# Binding a polar site on a Cro/CI family regulator with an antibody Fv

A polar protein surface is already well served by water. Each charged side chain or backbone group that a binder covers gives up hydrogen bonds to solvent, and the binder must replace them at suitable distances and angles. The target here, a Cro/CI family transcriptional regulator from Enterobacterales, poses this problem on a small surface of helices and loops. All structures and binding effects described below are predicted by computation, and none has been measured in the laboratory.

Target sequence: MLKRDLISHFGTATAAAKALGVSKSTVSLWKEIVPWQYALLAEKQTDGALTFDSKSYDKTNESAA

Starting antibody Fv: VH: QVQLVQSGAEVKKPGSSVKVSCKASGGSSTIYHIHWVRQAPGQGLEYLGMIYIAPGNATYNEKFKGRVTITADKSTSTAYMELSSLRSEDTAVYYCARRDSGEKGPSLAYWGQGTMVTVSS VL: DVVMTQSPLSLPVTLGQPASISCRSSQSLLTYDGDNLLYWFQQRPGQSPRRLIYKASNRDSGVPDRFSGSGSGTDFTLKISRVEAEDVGVYYCMQSSHFPPTFGQGTKLEIK

Computed backbone of the complex, before any changes:
């Protein structure tokens, strides 16, 4: 899940942070990709309007292998 | 067959609160979201918020921030919507709705019968 | 919030003739995975809304094939190829690509 897609769904970083129950500064610390735990939470909090896509995390897994 | 059955009609005075229930039955999993939508007489549809029944996490339309509280009872598969500080403008039919299994997003495939809430002095 | 604009708001139609309802959004409804999260509902007098179309163009089970949805991005259309008496009611579009979900104003379909 790209951070930009999360923010686009909610309109602002502040609104996205509120929806996930985290601070705006926490969202600001994320780079390009939403951490997988919060990506799964976002899927639940949006009833699947945002979806967890394992491909967004495939490079990390394949690098570890 | 998914069914959403809501509580009966209510008449309230301005400044009071109302709590509407929505009991879900049928379908596949008991783990699902319930969405709340209202319709003023002769008017269009307006989204209030949703709750994921299992953990009880709610997400609200910011327009109603501080006045709406959405809760759930997992053991009875029932969601509740409470609206406080009622005004005459809150007179509406209140609906609960949910998506179909396997769909993504709040697609509102199934709707309750609606609950008329009348706010008058 | 995303503004959904329906046209026309009132649609008198002769039985057996086609009908077309437009829905336009203030922002693109196309999601990053290629879906438009746009839905069409029918509300018959005195009833709850009924979903007809999901994801812009997919007809729900039990919905007659005379109903079809099309469009992408910001412009969407619901078509009824041959209007029947049972089609009387109000039609709403709704988007869920952006929180909160928002609805068009409704289009009242009536038989002339």
């Amino acid at each position: 899940m790209l951070k930009r897609d999360l923010i686009s769904h909610f309109g602002t970083a502040t609104a996205a942070a509120k929806a996930l129950g985290v601070s705006k500064s926490t969202v600001s610390l994320w780079k390009e990709i939403v951490p997988w735990q919060y990506a799964l939470l976002a899927e639940k909090q949006t009833d699947g309007a945002l979806t967890f896509d394992s491909k967004s995390y495939d490079k990390t897994n394949e690098s570890a292998a | 067959q998914v069914q959403l059955v809501q509580s009966g009609a209510e008449v309230k005075k301005p400044g009071s609160s109302v709590k509407v229930s929505c009991k879900a039955s049928g379908g596949s999993s008991t783990i699902y979201h319930i969405h709340w939508v209202r319709q003023a007489p002769g008017q269009g549809l307006e989204y209030l918020g949703m709750i994921y029944i299992a953990p009880g996490n709610a997400t609200y339309n910011e327009k109603f921030k501080g006045r709406v509280t959405i809760t759930a009872d997992k053991s009875t598969s029932t969601a509740y919507m409470e609206l406080s500080s009622l005004r005459s403008e809150d007179t509406a039919v209140y609906y609960c709705a949910r998506r179909d299994s396997g769909e993504k997003g709040p697609s509102l495939a199934y709707w309750g019968q609606g609950t008329m809430v009348t706010v008058s002095s | 919030d995303v503004v959904m604009t329906q046209s026309p708001l009132s649609l008198p139609v002769t039985l057996g003739q086609p009908a077309s309802i437009s829905c336009r959004s203030s922002q693109s409804l196309l999601t990053y995975d290629g879906d438009n999260l746009l839905y069409w509902f029918q509300q018959r007098p005195g009833q709850s809304p009924r979903r007809l179309i999901y994801k812009a163009s997919n007809r729900d089970s039990g919905v007659p094939d005379r109903f079809s949805g099309s469009g992408s991005g910001t412009d969407f259309t619901l078509k009824i190829s041959r209007v029947e008496a049972e089609d009387v009611g109000v039609y709403y579009c709704m988007q869920s690509s952006h929180f909160p979900p928002t609805f068009g104003q409704g289009t009242k379909l009536e038989i002339k």

Residues are numbered sequentially along each chain, without an antibody numbering scheme. Each variant is made from, and compared with, the current lead, meaning the best design so far. Initially this is the starting Fv, which cannot be placed reliably on the target.

## 1. Heavy-chain P106V and light-chain H98T

This variant replaces heavy-chain Pro106 in CDR-H3 and light-chain His98 in CDR-L3, neither of which has assignable contacts. Its predicted binding is weaker than that of the current lead, and both mutations are discarded. Its placement is also uncertain, so the loss cannot be traced to either change.

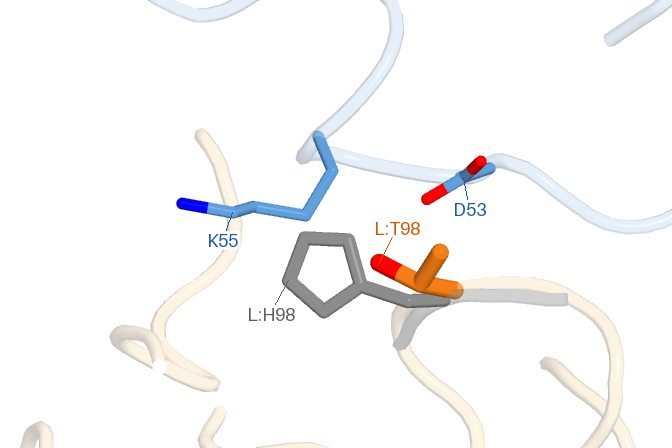
Light-chain H98T near target Asp53 and Lys55, with the old binder overlaid on the new pose, the old side chain gray, the new one orange and target residues blue. In every panel, a dashed line is a polar contact in that particular model; some don't hold up in repeat predictions, and the text doesn't count them.

## 2. Heavy-chain Y52F and light-chain S96G

Heavy-chain Tyr52 in CDR-H2 loses its hydroxyl, and light-chain Ser96 in CDR-L3 loses its side chain. Neither has a known partner. With both mutations in place, binding is predicted to be weaker than for the current lead. No dependable binding geometry emerges to explain why.

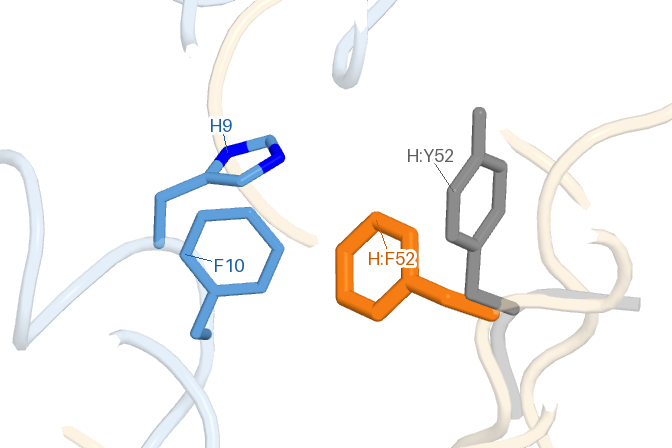
Heavy-chain Y52F near target His9 and Phe10, with the old binder overlaid on the new pose.

## 3. Heavy-chain K104M

Heavy-chain Lys104 in CDR-H3, whose contacts are undefined, becomes an uncharged methionine. The computed effect on binding, judged against the current lead, is a reduction. The charge may be useful, but neither complex is defined well enough to show how.

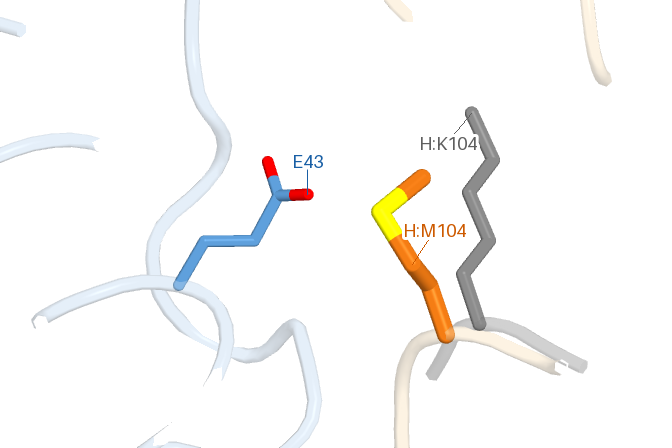
Heavy-chain K104M near target Glu43, with the old binder overlaid on the new pose.

## 4. Heavy-chain M50Y and P106I

Heavy-chain Met50 in CDR-H2 becomes aromatic and Pro106 in CDR-H3 becomes branched, again with no established contacts beforehand. Owing to this pair, the predicted interaction is undermined, and the starting Fv remains the lead. The orientation stays unresolved. Both variants lacking Pro106 fare worse, but each carries a second mutation that could be responsible.

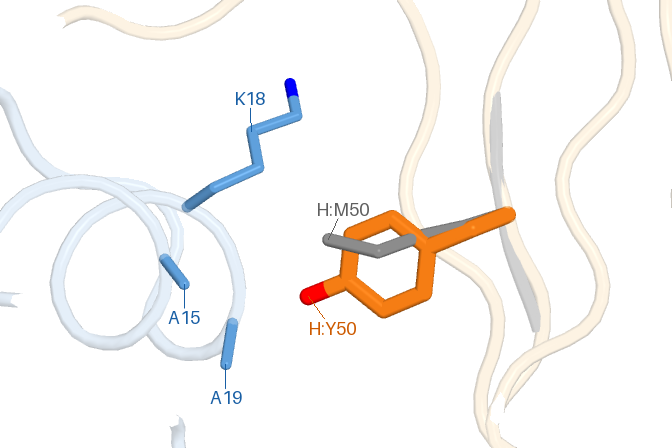
Heavy-chain M50Y near target Ala15, Lys18 and Ala19, with the old binder overlaid on the new pose.

## 5. Heavy-chain P55F and light-chain D33R

Heavy-chain Pro55 in CDR-H2 becomes phenylalanine, while light-chain Asp33 in CDR-L1 becomes arginine, reversing its charge. Neither original residue has defined contacts. This variant's predicted binding is far stronger than that of the current lead, and both mutations are carried forward.

The complex now has a credible geometry. Light-chain Arg33 hydrogen-bonds to the backbone of target Ala49, whereas heavy-chain Phe55 makes no persistent contact. Arginine plausibly suits this target loop because it can reach a backbone carbonyl and donate a hydrogen bond, which aspartate cannot. Since the mutations arrive together, however, the gain belongs to the pair.

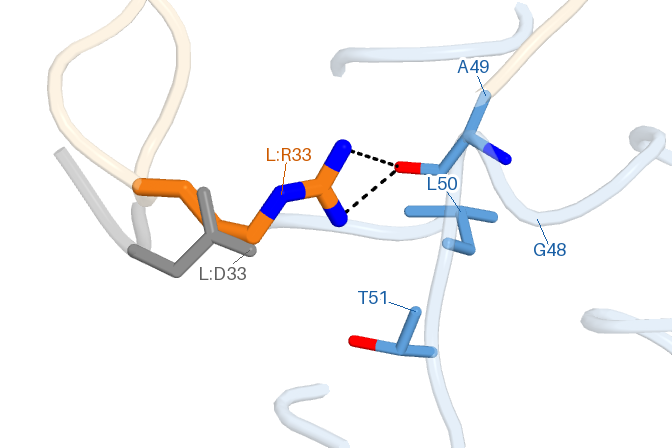
Light-chain D33R with target Gly48, Ala49, Leu50 and Thr51.

## 6. Heavy-chain H33K

Heavy-chain His33 in CDR-H1 rests against target Lys44 and Asp47, hydrogen-bonding to the backbone of the first and the side chain of the second. With H33K in place, predicted binding is far weaker than for the current lead. The Fv no longer settles into a reliable position. Lysine could in principle pair with aspartate, but it probably cannot bridge two residues as the compact imidazole ring does.

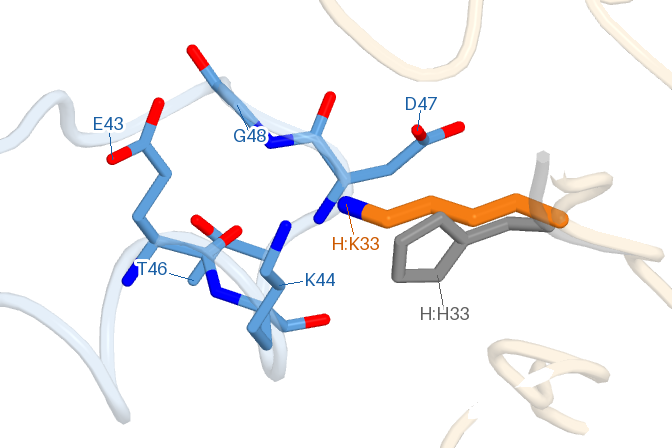
Heavy-chain H33K overlaid on the earlier design's pose, with target Glu43, Lys44, Thr46, Asp47 and Gly48.

## 7. Light-chain H98S

Serine replaces light-chain His98, which in the lead hydrogen-bonds to the backbone of target Ser8. The predicted effect on binding is a large reduction, and the variant's placement becomes uncertain. Serine is polar but may be too short to reach the same backbone group on the target helix.

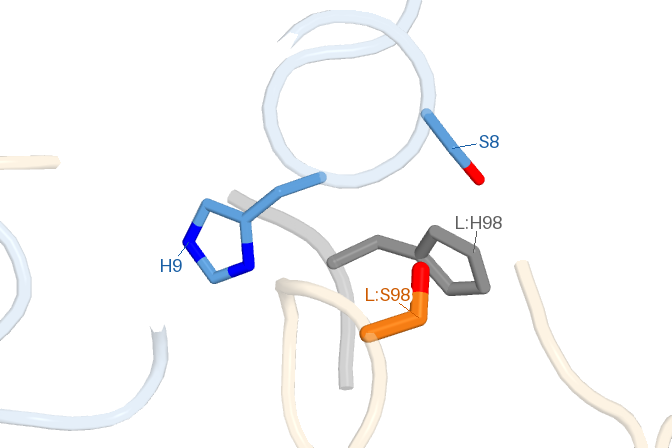
Light-chain H98S with target Ser8 and His9.

## 8. Heavy-chain G105A

Heavy-chain Gly105 in CDR-H3 forms a backbone-to-backbone hydrogen bond with target Asp47. Due to G105A, which adds only a methyl group, the modelled interaction is severely undermined.

Ala105 has no lasting contact, and the Fv shifts. Heavy-chain Ser107 now bonds to target Asp47 and light-chain Tyr32 engages target Arg4 and Asp5. However, heavy-chain Thr59 loses its bonds to target Gln45, and heavy-chain Glu62 loses its salt bridge to target Lys18. The loop may need a conformation or closeness of approach that only glycine permits.

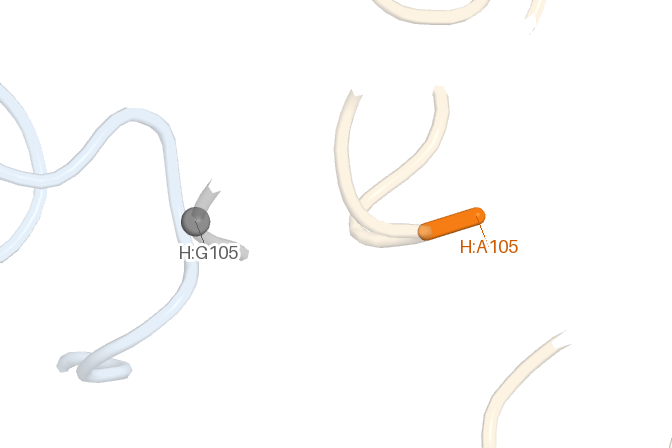
Heavy-chain G105A, with the old binder overlaid on the new pose and no target residue near enough to draw.

## 9. Light-chain R33S

This variant shortens light-chain Arg33, the partner of the target Ala49 backbone, to serine. Its computed binding is far weaker than that of the current lead.

Ser33 holds no stable contact, and heavy-chain Thr59 loses its bond to the target Gln45 backbone. New contacts elsewhere, including light-chain Leu37 against target Ala49, do not compensate. This single mutation supports a role for arginine itself, probably through its reach, while leaving the contribution of heavy-chain Phe55 open.

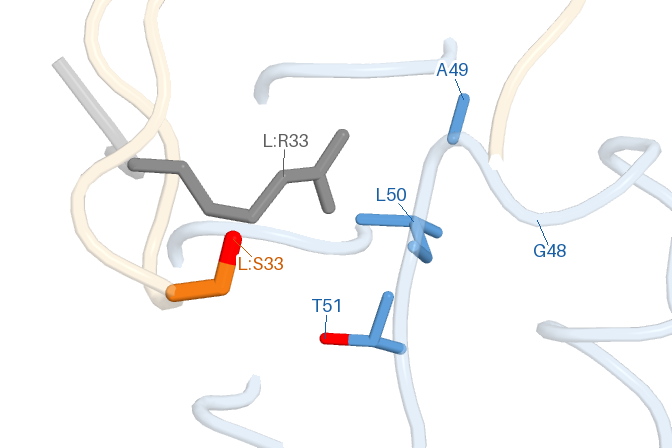
Light-chain R33S with target Gly48, Ala49, Leu50 and Thr51.

## 10. Heavy-chain A54G

Heavy-chain Ala54 in CDR-H2 has no consistent contact with the target. With A54G in place, predicted binding is stronger than for the current lead, and the variant becomes the new lead. Gly54 does not engage the target either, so contacts do not explain the gain. Added backbone freedom may help the loop settle.

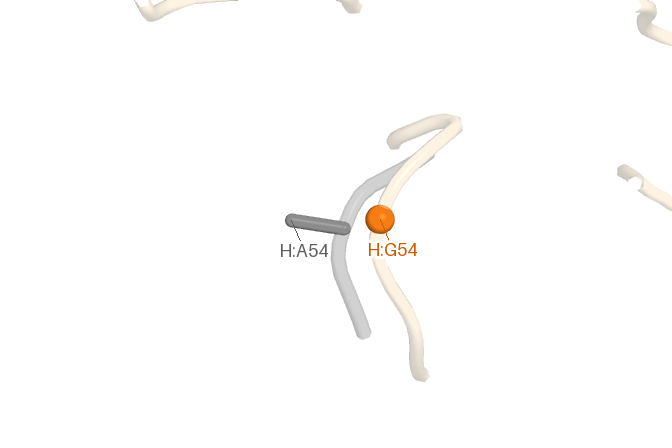
Heavy-chain A54G, with no target residue near enough to draw.

## 11. Light-chain S96F

Light-chain Ser96, which only grazes target His9, becomes a bulky phenylalanine. The effect on predicted binding, judged against the current lead, is a large reduction.

Phe96 lies against target Ala49, and heavy-chain Pro106 gains contact with target Asp47, Gly48 and Ala49. Meanwhile, heavy-chain Met50 and Thr59 lose contacts with target Gln45, and heavy-chain Arg99 loses its packing against target Asp47. The ring appears to act as a wedge, creating contacts at the expense of more valuable ones.

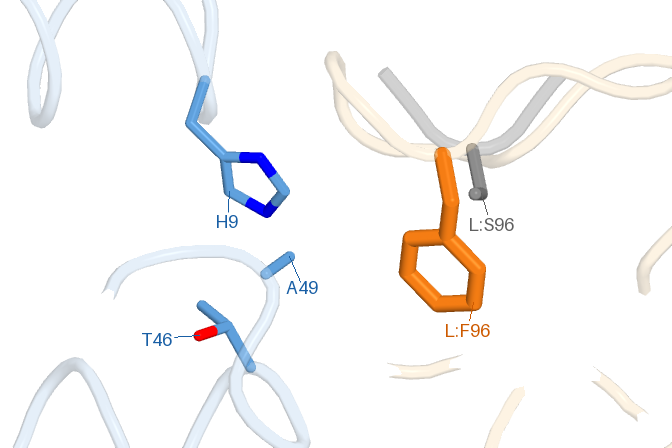
Light-chain S96F with target His9, Thr46 and Ala49.

## 12. Heavy-chain R99T

Heavy-chain Arg99 in CDR-H3 lies against target Asp47, forms a salt bridge with it and hydrogen-bonds to its backbone. Due to R99T, the predicted interaction is greatly undermined. No trustworthy orientation remains, probably because threonine has neither the charge nor the length to offset the cost of covering this carboxylate.

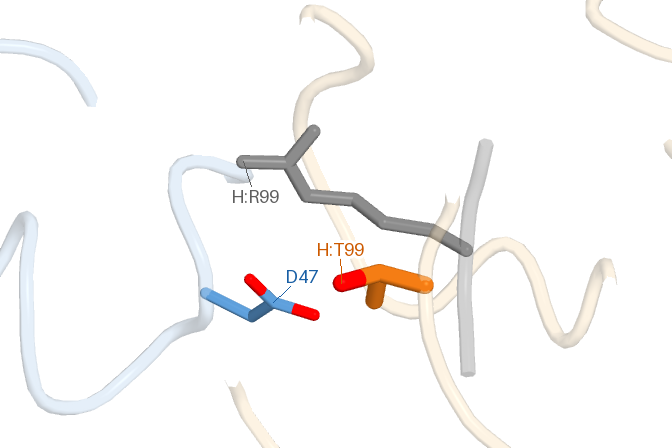
Heavy-chain R99T with target Asp47.

## 13. Heavy-chain G105R

Arginine replaces heavy-chain Gly105, the backbone partner of target Asp47. This variant's predicted binding is far weaker than that of the current lead.

Arg105 finds no steady partner, despite a charge complementary to aspartate. The Fv moves, heavy-chain Ser107 bonds to target Asp47, and heavy-chain Met50 and Thr59 lose their hold on target Gln45. The resemblance to G105A suggests that having a side chain at all is the difficulty.

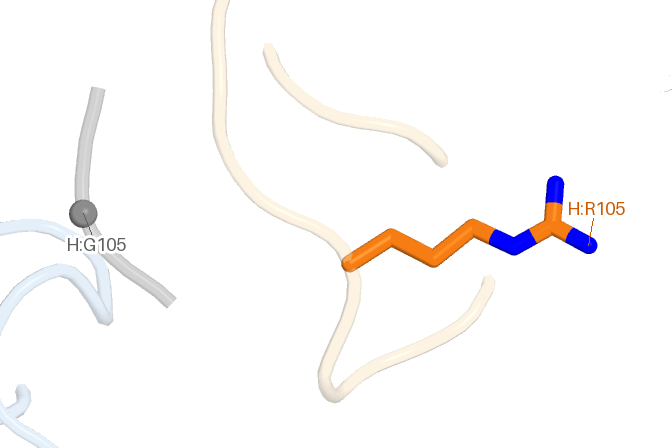
Heavy-chain G105R, with the old binder overlaid on the new pose and no target residue near enough to draw.

## 14. Light-chain H98L

Light-chain His98, bonded to the target Ser8 backbone, becomes leucine. With H98L in place, binding is expected to be far weaker than for the current lead, and the complex is again poorly defined. Leucine offers bulk without polarity and serine offers polarity without reach, so the position seems to need both.

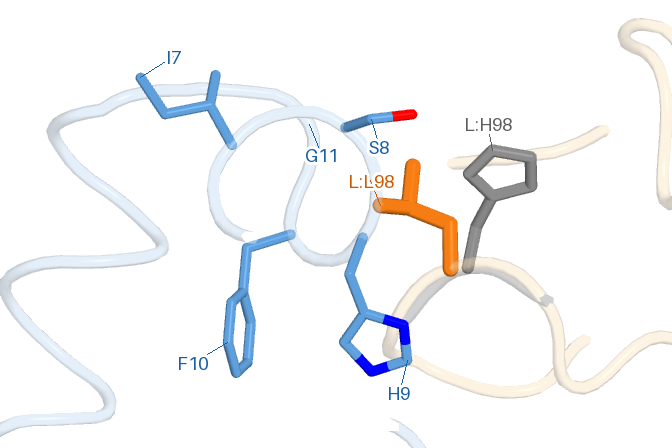
Light-chain H98L overlaid on the earlier design's pose, with target Ile7, Ser8, His9, Phe10 and Gly11.

## 15. Heavy-chain A58T

Heavy-chain Ala58 in CDR-H2, in marginal contact with target Gln45, becomes threonine. The computed effect on binding is an improvement over the current lead, and the mutation is carried forward.

The Thr58 backbone now hydrogen-bonds to target Gln45, as does neighbouring heavy-chain Asn57. At target Lys44, heavy-chain His33 gains packing while heavy-chain Phe55 loses it, although both contacts vary between models. Because the new bond from Thr58 uses its backbone, the branched side chain probably helps indirectly, by favouring a well-aligned, extended conformation.

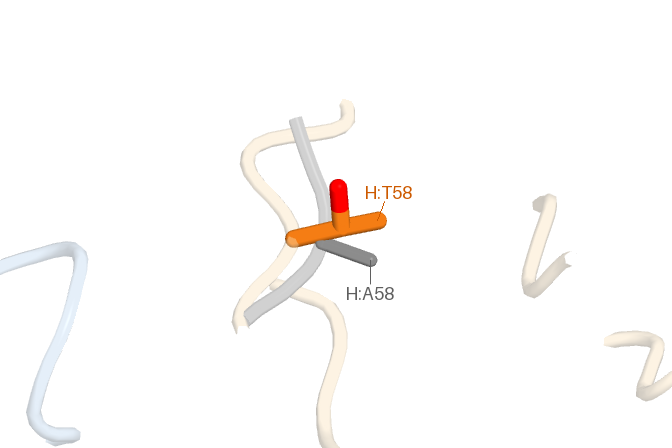
Heavy-chain A58T, with no target residue near enough to draw.

## 16. Light-chain S97L

Light-chain Ser97 in CDR-L3 hydrogen-bonds through its backbone to target His9. As a result of S97L, the predicted interaction is undermined relative to the current lead.

Leu97 keeps that bond, and the losses appear in CDR-L1. Light-chain Tyr32 loses its packing against target Asp5, and both it and light-chain Arg33 lose a hydrogen bond to target Thr51. The larger side chain may displace the adjacent loop.

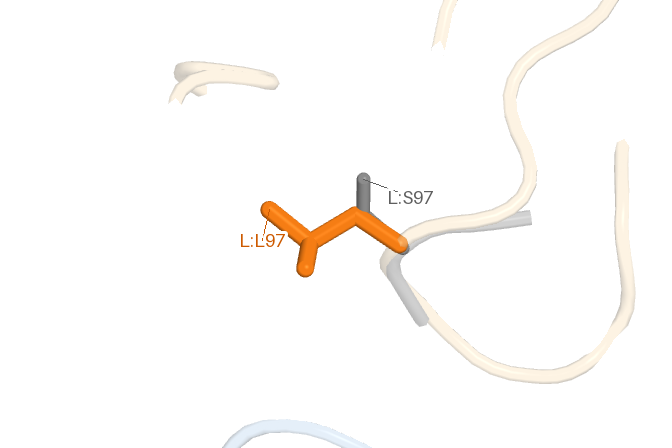
Light-chain S97L, with no target residue near enough to draw.

## 17. Heavy-chain G105S

A small polar serine replaces heavy-chain Gly105, whose backbone pairs with that of target Asp47. Modelled binding for this variant is far weaker than that of the current lead.

Ser105 makes no sustained contact and the Fv is repositioned. Light-chain Tyr32 and Arg33 gain bonds to target Asp5, while heavy-chain Met50, Thr58 and Thr59 lose contacts with target Gln45. Nonpolar, charged and polar replacements thus behave alike, which points to a geometric need for glycine.

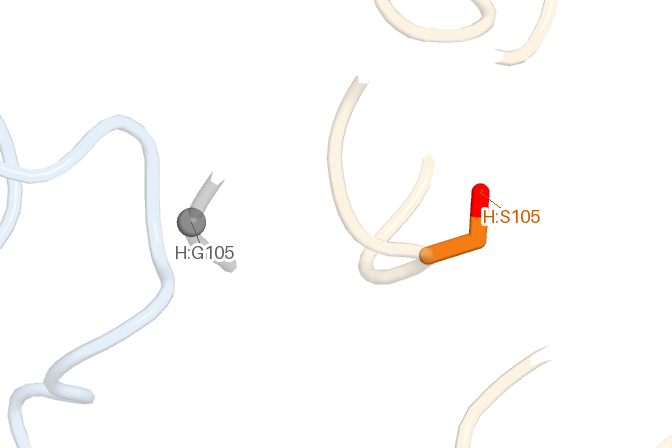
Heavy-chain G105S, with the old binder overlaid on the new pose and no target residue near enough to draw.

## The resulting design and its interface

The best design overall is variant 15, which carries heavy-chain A54G, P55F and A58T together with light-chain D33R. It is predicted to bind far more strongly than the starting Fv, and its interface is modelled with confidence.

Final sequence: VH: QVQLVQSGAEVKKPGSSVKVSCKASGGSSTIYHIHWVRQAPGQGLEYLGMIYIGFGNTTYNEKFKGRVTITADKSTSTAYMELSSLRSEDTAVYYCARRDSGEKGPSLAYWGQGTMVTVSS VL: DVVMTQSPLSLPVTLGQPASISCRSSQSLLTYRGDNLLYWFQQRPGQSPRRLIYKASNRDSGVPDRFSGSGSGTDFTLKISRVEAEDVGVYYCMQSSHFPPTFGQGTKLEIK

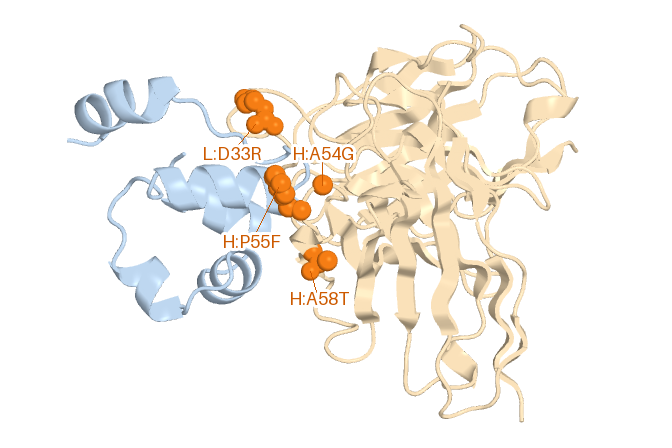
The whole final complex, with the target pale blue, the binder pale orange and side chains that differ from the start as orange spheres.

The predictions favour a binder that surrounds target Asp47 with complementary groups: a long cation at heavy-chain Arg99, hydrogen-bonding rings at heavy-chain His33 and His35, and bare backbone at heavy-chain Gly105. Nearby, target Gln45 is held by hydrogen bonds from heavy-chain Asn57, Thr58 and Thr59, while heavy-chain Met50 and Tyr52 provide packing across target Lys44 to Thr46. Glycine is preferred to alanine at heavy-chain position 54. Heavy-chain Glu62 pairs with target Lys18, which also lies near the like charge of heavy-chain Lys65, though neither framework residue is tested by mutation.

In the light chain, the predictions favour a long hydrogen-bond donor, Arg33, for target Ala49 and Thr51, with the aromatic Tyr32 spanning target Asp5 and Thr51. Light-chain His98 supplies a polar ring for the target Ser8 backbone, and light-chain Phe99 covers target His9 and Phe10 while pairing with the His9 backbone.

The changes predicted to be best avoided are a side chain at heavy-chain position 105, hydrophobic bulk at light-chain positions 96 and 97, and replacements for the contacting histidines and arginines that sacrifice their reach, shape or hydrogen bonding. In these models, contacts gained elsewhere do not repay a disturbed network around target Gln45 and Asp47.